# Mutations in a nanobody facing the Ada polyprotein

Target, Ada polyprotein from Gammaproteobacteria (possibly one domain of it): MKDDQRWQSVLARDPNADGEFVFAVRTTGIFCRPSCRARHALRENVSFYANASEALAAGFRPCKRCQPDKANPRQHRLDKITHACRLLEQETPVTLEALADQVAMSPFHLHRLFKATTGMTPKAWQQAWRARR

Starting binder, a nanobody: QVQLVETGGGLVQAGGSLRLSCAASGNISSIENMGWFRQAPGKQRELVAAIRGDGSKDYADSVKGRFTISRDNTKGSVYLQMNSLKPEDTAVYYCAADVVLRGGGIVTYWGRGTQVTVSS

Structure prediction before any mutation:
Amino acid sequence: MKDDQRWQSVLARDPNADGEFVFAVRTTGIFCRPSCRARHALRENVSFYANASEALAAGFRPCKRCQPDKANPRQHRLDKITHACRLLEQETPVTLEALADQVAMSPFHLHRLFKATTGMTPKAWQQAWRARR
Amino acid sequence: QVQLVETGGGLVQAGGSLRLSCAASGNISSIENMGWFRQAPGKQRELVAAIRGDGSKDYADSVKGRFTISRDNTKGSVYLQMNSLKPEDTAVYYCAADVVLRGGGIVTYWGRGTQVTVSS
Repeated sequence: MKDDQRWQSVLARDPNADGEFVFAVRTTGIFCRPSCRARHALRENVSFYANASEALAAGFRPCKRCQPDKANPRQHRLDKITHACRLLEQETPVTLEALADQVAMSPFHLHRLFKATTGMTPKAWQQAWRARR
Repeated sequence: QVQLVETGGGLVQAGGSLRLSCAASGNISSIENMGWFRQAPGKQRELVAAIRGDGSKDYADSVKGRFTISRDNTKGSVYLQMNSLKPEDTAVYYCAADVVLRGGGIVTYWGRGTQVTVSS
């Protein structure tokens, strides 16, 4: 597949191209899957790699939005929430900001996903855990 | 980059109301989420309310039914109407915004905060 064809798949945000390649943006240092919903960079700043491992080896970091380094993004997000639950199960208070950083999400996204997944806010989860002890 | 400026804080009696405003400047077309956090003395910062570009909202349990978040996407402004205020609502209130970078990634920007004091 030629790079011009890859770029057309990126512009189309074609989910069928996901898994065939990743694209990296030199100005941000981030690589994405073709279907990523983020605003597109200028073509001149984009390079293509066969997979996440090659983009990582080239020094790029994975996009937090599209998670191009994960085969199952939904399961990966669920794993992040499970991890957040475990981090909250301690006596020391954990801020939403600190929790979000540890699971590589924005505070807004973590709060929403945590509540949608568990039915509770992170604060309520920690309070409930403390009360069960 | 995005800069956030909060206004509308102040001193108010319990049971009263305040309206907070946050104006964003810079690359406001890239803002996805906006919202309000608060930090009381000796406490950690907590989410109060959030609003997405599509208008969906989320609230902390302690403020549901009393606070209303709203947003003007064209101005990049977010507002928090705070009714039935309690002394427990006393805190510095911070505006925050998620900005989606060109080419991917998300950065959260923070305002400097505005003091809200609710006297009994």

Every structure here is modelled and every effect label is a computed prediction about the interface, not a measured affinity. Residues are numbered sequentially along each chain, so antibody numbering schemes do not apply.

The modelled site on the target is mostly helical. Its center is F108, flanked by L96, P107, H109 and H111. Around this greasy patch lie basic residues, R112, K115 and K123, and one acid, E97. The starting nanobody covers F108 with N33 (CDR1), A50 (CDR2), A96 and D98 (CDR3), and the framework residues F37 and L47. D98 also hydrogen-bonds to S106. At the edges, the binder's R45 pairs with E97, E46 with K123 and D61 with K115. One feature looks awkward: the binder's R52 lies against the target's R112, positive beside positive.

Each variant below is compared with the baseline, the best design so far.

## G35Q and R102G

Classify the effect of G35Q plus R102G on binding to the target as increased, decreased, or unchanged.

Prediction: Decreased, by a wide margin. The baseline stays as it was. G35, in CDR1, only grazes the target's F108, and R102, in CDR3, has no steady partner. The variant yields no reliable placement, so its new contacts cannot be read. One possible reason is that glutamine brings bulk and polarity close to a greasy ring, but the two mutations are not separated.

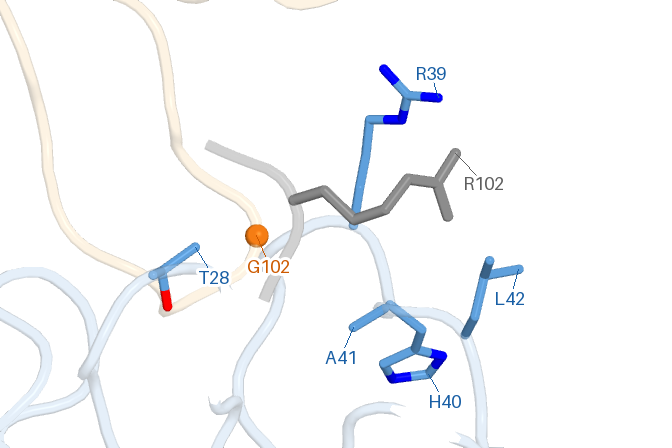
Close-up of R102G laid onto the earlier design's pose, old side chain gray, new one orange, and target residues T28, R39, H40, A41 and L42 blue. Dashes in these pictures mark polar contacts in a single prediction; the text counts only contacts that most of the models share.

## A97W and D98Y

Would the variant carrying A97W and D98Y be a stronger or a weaker candidate for binding the target?

Prediction: Weaker, it seems, and by a lot. The baseline is kept. Both residues are in CDR3. A97 makes slight contact with F108, while D98 lies against F108 and hydrogen-bonds to S106. With two large aromatics here, the model cannot settle the complex. Crowding is a plausible cause, since both replacements are much bigger than what they replace.

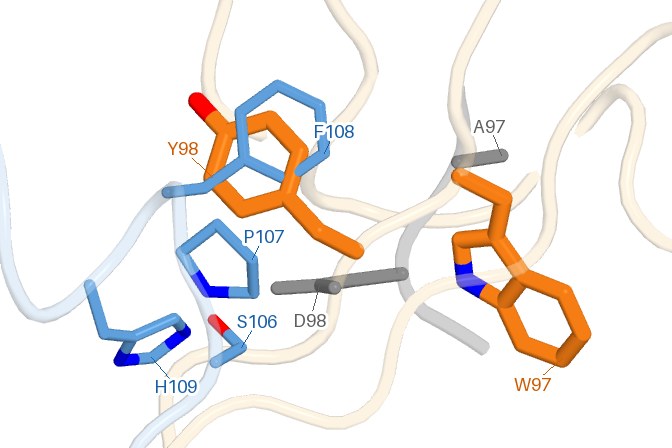
Close-up of D98Y and A97W laid onto the earlier design's pose, with target residues S106, P107, F108 and H109.

## V100T and G104S

Do V100T and G104S together render the binder less effective at binding the target?

Prediction: Yes, far less effective. The baseline does not change. Neither CDR3 residue has a steady contact with the target beforehand, and the variant has no dependable pose to inspect afterward. The contacts therefore do not explain the drop.

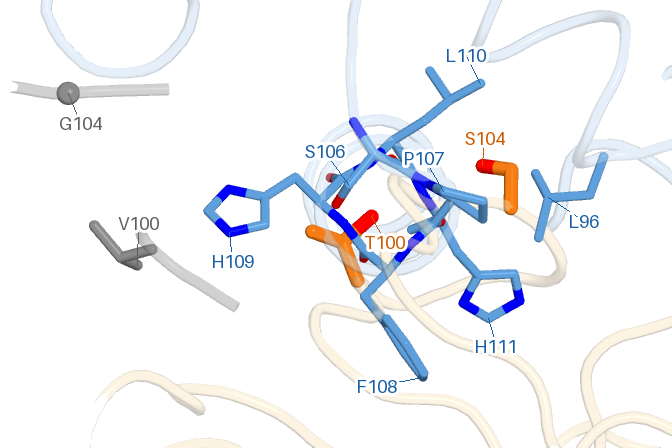
Close-up of G104S and V100T laid onto the earlier design's pose, with target residues L96, S106, P107, F108, H109, L110 and H111.

## V100S and G103N

Is the pair V100S and G103N harmful or helpful to the complex with the target?

Prediction: Harmful, plainly so, and the baseline stands. V100 and G103 belong to the same CDR3 loop, and neither holds a target residue steadily. Once more the pose is lost. V100 has now been replaced by two small polar residues, each time with a loss and each time with a partner mutation, so the evidence against such residues is suggestive only.

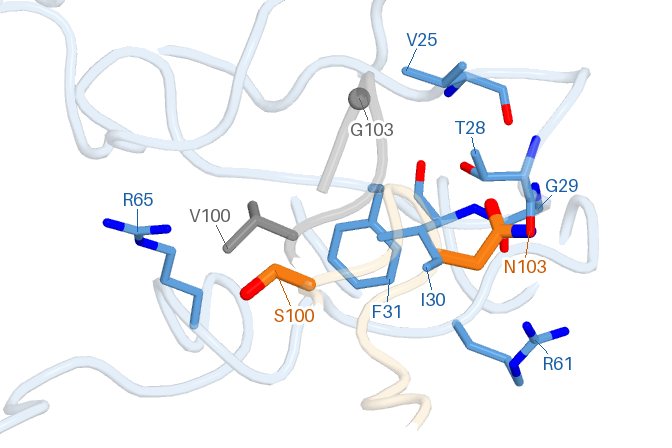
Close-up of G103N and V100S laid onto the earlier design's pose, with target residues V25, T28, G29, I30, F31, R61 and R65.

## R52E and D98S

Classify the effect of R52E plus D98S on binding to the target as increased, decreased, or unchanged.

Prediction: Unchanged, or nearly so, and neither mutation is carried forward. In CDR2, E52 turns the like-charge contact with the target's R112 into a salt bridge. In CDR3, S98 still touches F108 but gives up the hydrogen bond to S106. The pose shifts: L47 gains L96 and I106 gains S106, while D61 loses its salt bridge with K115. A likely reading is that gains and losses roughly cancel.

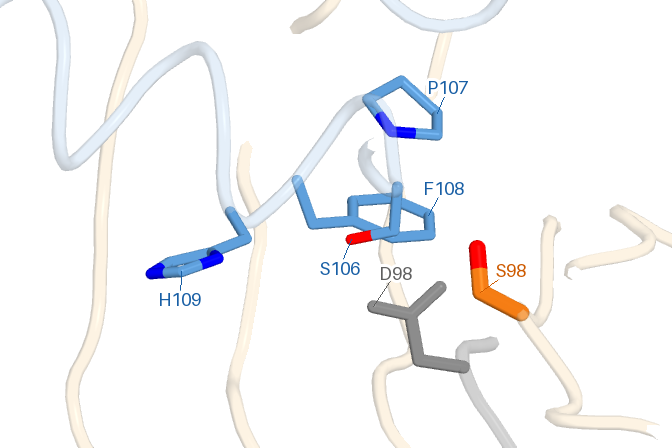
Close-up of D98S, with target residues S106, P107, F108 and H109.

## A50Y and Y59M

Would the variant with A50Y and Y59M be a stronger or a weaker candidate for binding the target?

Prediction: Weaker, it seems, by a large margin. The baseline remains. A50, in CDR2, lies directly on F108, and Y59, also in CDR2, lightly touches K115. The variant has no trustworthy arrangement. Tyrosine is far larger than alanine, so it may not fit where A50 meets F108, although Y59M could share the blame.

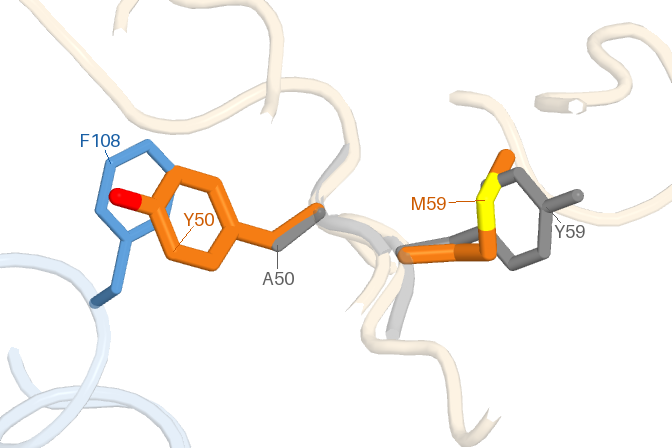
Close-up of A50Y and Y59M laid onto the earlier design's pose, with target residue F108.

## A96I and I106E

Do A96I and I106E render the binder less effective at binding the target?

Prediction: Yes, less effective, and the baseline is retained. A96 is a small CDR3 residue resting on F108; I106, further along the loop, has only light contact with S106 and H109. No firm pose emerges for the variant. Extra bulk at 96 may push against F108, but the pair does not show which mutation matters.

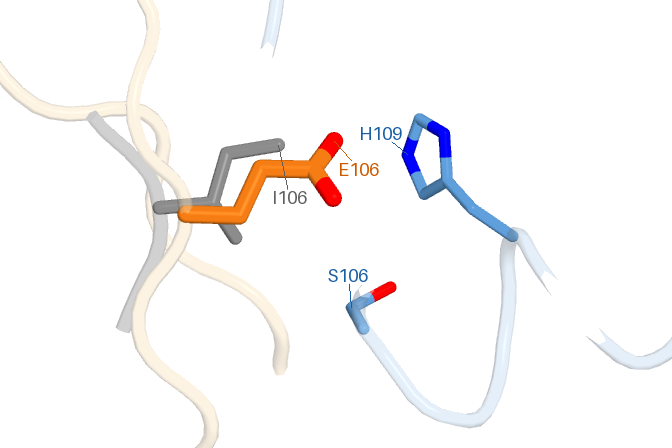
Close-up of I106E laid onto the earlier design's pose, with target residues S106 and H109.

## N27F and G35F

Is the pair N27F and G35F harmful or helpful to the complex with the target?

Prediction: Harmful, severely. The baseline holds. Both positions are in CDR1. N27 has no steady partner on the target, and G35 lies at the margin of F108. The model finds no convincing complex. G35 has now been exchanged for glutamine and for phenylalanine, both much larger than glycine, so lack of room is a reasonable suspicion, though each came with a partner.

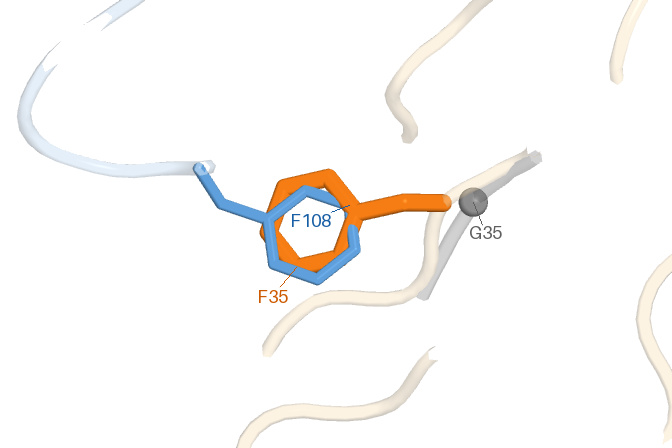
Close-up of G35F laid onto the earlier design's pose, with target residue F108.

## Y59G and D98N

Classify the effect of Y59G plus D98N on binding to the target as increased, decreased, or unchanged.

Prediction: Decreased, heavily, so the baseline is not replaced. Y59G removes a whole side chain near K115. D98N keeps a similar size but drops the negative charge at the residue that bonds to S106. The pose becomes unreliable, and either loss could contribute.

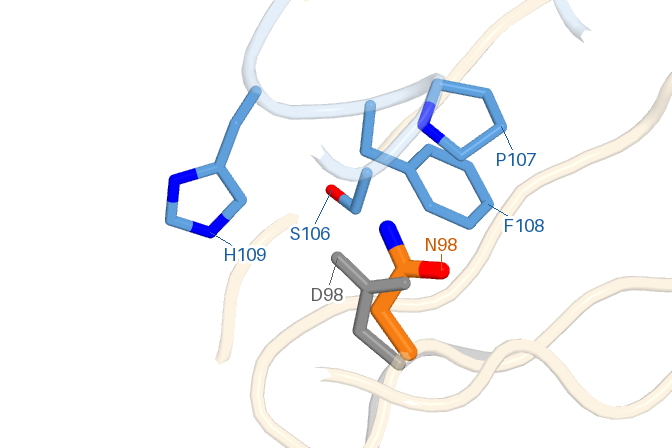
Close-up of D98N laid onto the earlier design's pose, with target residues S106, P107, F108 and H109.

## D98T and R102S

Would the variant with D98T and R102S be a stronger or a weaker candidate for binding the target?

Prediction: Weaker, it seems, and far so. The baseline persists. D98 supplies both a hydrogen bond to S106 and contact with F108, whereas R102 has no lasting target contact. The complex cannot be placed with confidence. Losing the acid at 98 may matter, but R102S is a second, untested possibility.

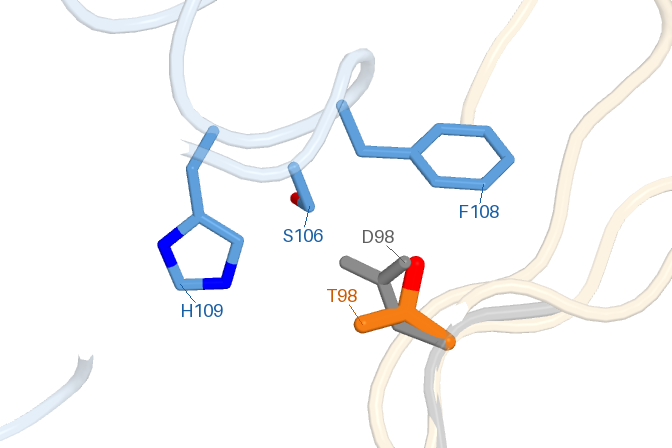
Close-up of D98T laid onto the earlier design's pose, with target residues S106, F108 and H109.

## L101V and G104S

Do L101V and G104S together render the binder less effective at binding the target?

Prediction: No; about equally effective, and neither mutation is adopted. Both CDR3 residues are without steady target contacts before and after, although the pose moves. Trimming leucine to valine is a mild change. G104S also appeared beside V100T in a variant that fell far behind, so here it looks tolerable in at least one setting.

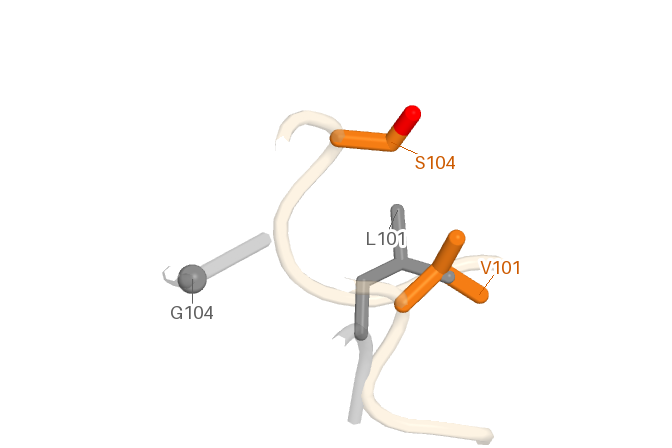
Close-up of G104S and L101V, the old binder laid onto the new pose, with no target residue close enough to be drawn.

## R52K and I106Y

Is the pair R52K and I106Y harmful or helpful to the complex with the target?

Prediction: Helpful, clearly. Both mutations enter the baseline. K52 still sits against R112 with the same charge, so that contact is no better in kind. Y106, by contrast, reaches the target, hydrogen-bonding to the backbone of M105 and lying against M105 and S106. Elsewhere N33 bonds to R112, F37 meets E97 and L47 meets L96, while F37 loses P107 and D61 loses K115. The larger, partly polar tyrosine probably helps, though the pair is not split.

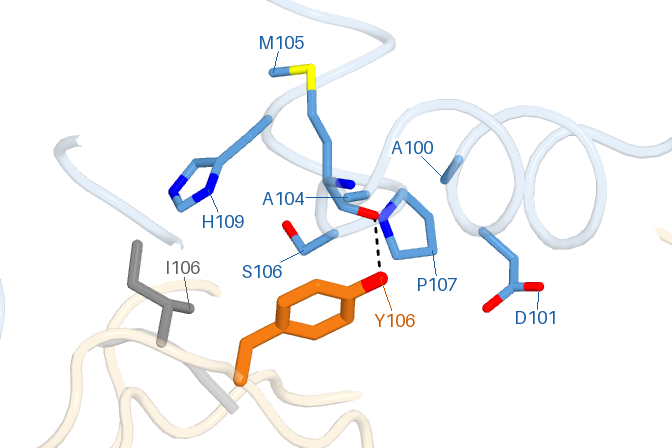
Close-up of I106Y, with target residues A100, D101, A104, M105, S106, P107 and H109.

## Y59F and D98N

Classify the effect of Y59F plus D98N on binding to the target as increased, decreased, or unchanged.

Prediction: Decreased, and the baseline with K52 and Y106 stays. F59 keeps the hydrogen bond that its backbone makes to K115. N98 still touches S106 and F108 but no longer hydrogen-bonds to S106. D58 gains R112, while F37 loses E97. The missing bond may count, yet D98S lost it too without falling behind when paired with R52E, so it cannot be the whole story.

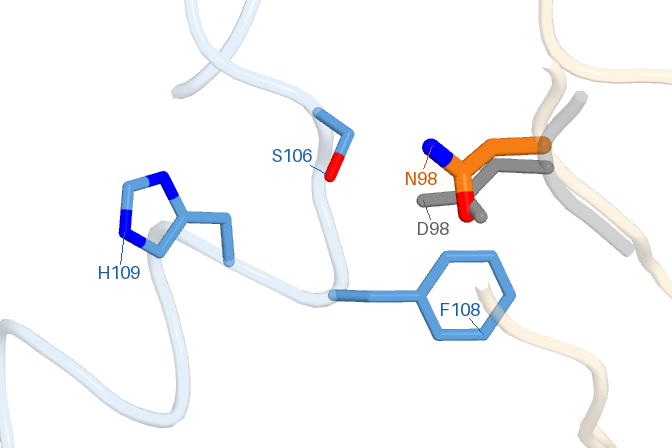
Close-up of D98N, with target residues S106, F108 and H109.

## K52F and G104D

Would the variant with K52F and G104D be a stronger or a weaker candidate for binding the target?

Prediction: Stronger, it seems, and plainly. Both mutations join the baseline. F52 lies on both F108 and R112, and the like-charge contact is gone. D104 has no steady target contact. As the pose shifts, D54 forms a salt bridge with R112, S56 hydrogen-bonds to it, and Y106 meets H109; N33 loses its bond to R112, F37 loses E97 and L47 loses F108. An aromatic ring beside F108 is a sensible match, but G104D may also contribute.

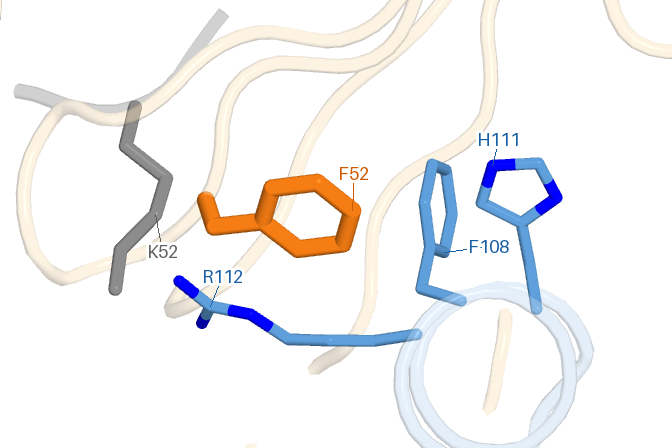
Close-up of K52F, with target residues F108, H111 and R112.

## S56W and D98Y

Do S56W and D98Y render the binder less effective at binding the target?

Prediction: Yes, far less effective. The baseline is untouched. S56, in CDR2, hydrogen-bonds to R112, and D98 does the same to S106 while covering F108. No secure pose survives. Both mutations put a bulky aromatic where a small polar or acidic residue is already engaged, which may be too much to accommodate.

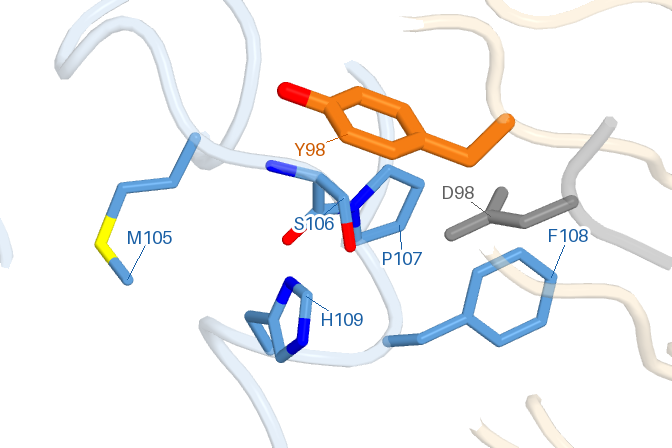
Close-up of D98Y, with target residues M105, S106, P107, F108 and H109.

## M34F and F52N

Is the pair M34F and F52N harmful or helpful to the complex with the target?

Prediction: Harmful, strongly, so F52 remains in the baseline. M34, in CDR1, only skims F108, while F52 covers F108 and R112. The variant has no credible placement. Asparagine is smaller and polar, so it probably serves F108 less well, but M34F may add to the damage.

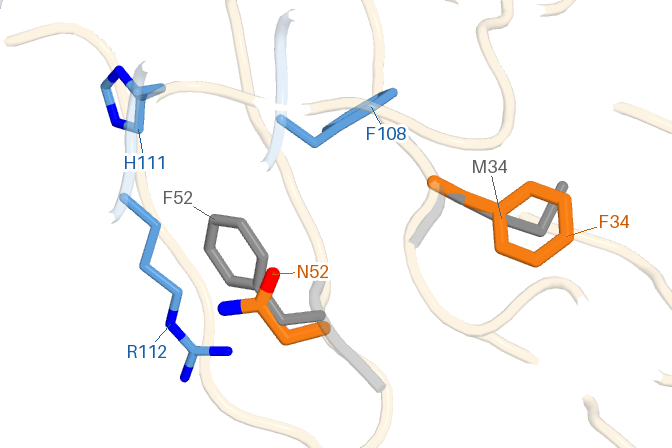
Close-up of F52N and M34F laid onto the earlier design's pose, with target residues F108, H111 and R112.

## V100R and G105D

Classify the effect of V100R plus G105D on binding to the target as increased, decreased, or unchanged.

Prediction: Increased, clearly, and both mutations enter the baseline. Neither CDR3 position holds a target residue steadily before or after, so the contacts do not account for the gain. The pair adds one positive and one negative charge to the loop, but how that helps is left open.

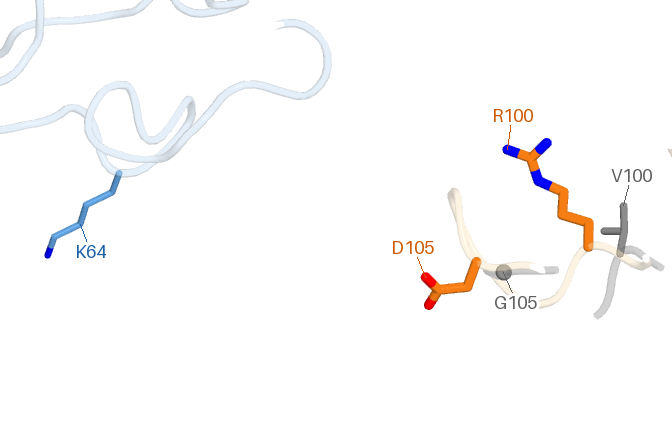
Close-up of V100R and G105D, with target residue K64.

## The resulting design

The best design overall carries R52F, V100R, G104D, G105D and I106Y, and is predicted to be far better than the start. Confidence in its modelled interface is moderate.

Final binder: QVQLVETGGGLVQAGGSLRLSCAASGNISSIENMGWFRQAPGKQRELVAAIFGDGSKDYADSVKGRFTISRDNTKGSVYLQMNSLKPEDTAVYYCAADVRLRGDDYVTYWGRGTQVTVSS

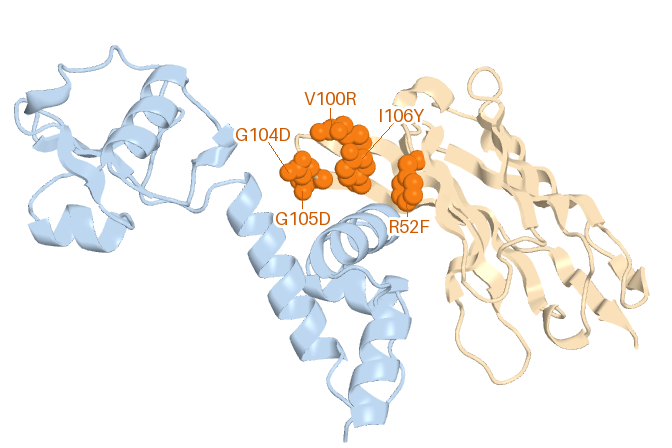
The whole final complex, target pale blue and binder pale orange, with the side chains that differ from the start as orange spheres.

## What this target wants from a binder

The predictions favor a compact, greasy center with charges placed around it. Over F108, the final model uses N33, F37, A50, F52, A96 and D98. Small residues suit 50 and 96: the larger replacements lost, though always with a partner. Glycine at 35 also looks worth keeping. Position 52 favors an aromatic that spans F108 and R112; glutamate there was only neutral, beside D98S.

At 98, aspartate is the safest choice. Asparagine, threonine and tyrosine all came with losses, and serine merely held level in one pair. At 106, tyrosine is favored for its reach toward H109.

Around the rim, acids suit the basic residues: D54 for R112, D58 for K115 and E46 for K123. R45 answers E97, and S56 bonds to R112. Y59 is best left alone, as every variant that changed it lost.

What to avoid is bulk pressed into tight spots near F108 and positive charge set against R112. The gains that came with R100, D104 and D105 are real only as predictions for whole pairs, and no direct contact explains them.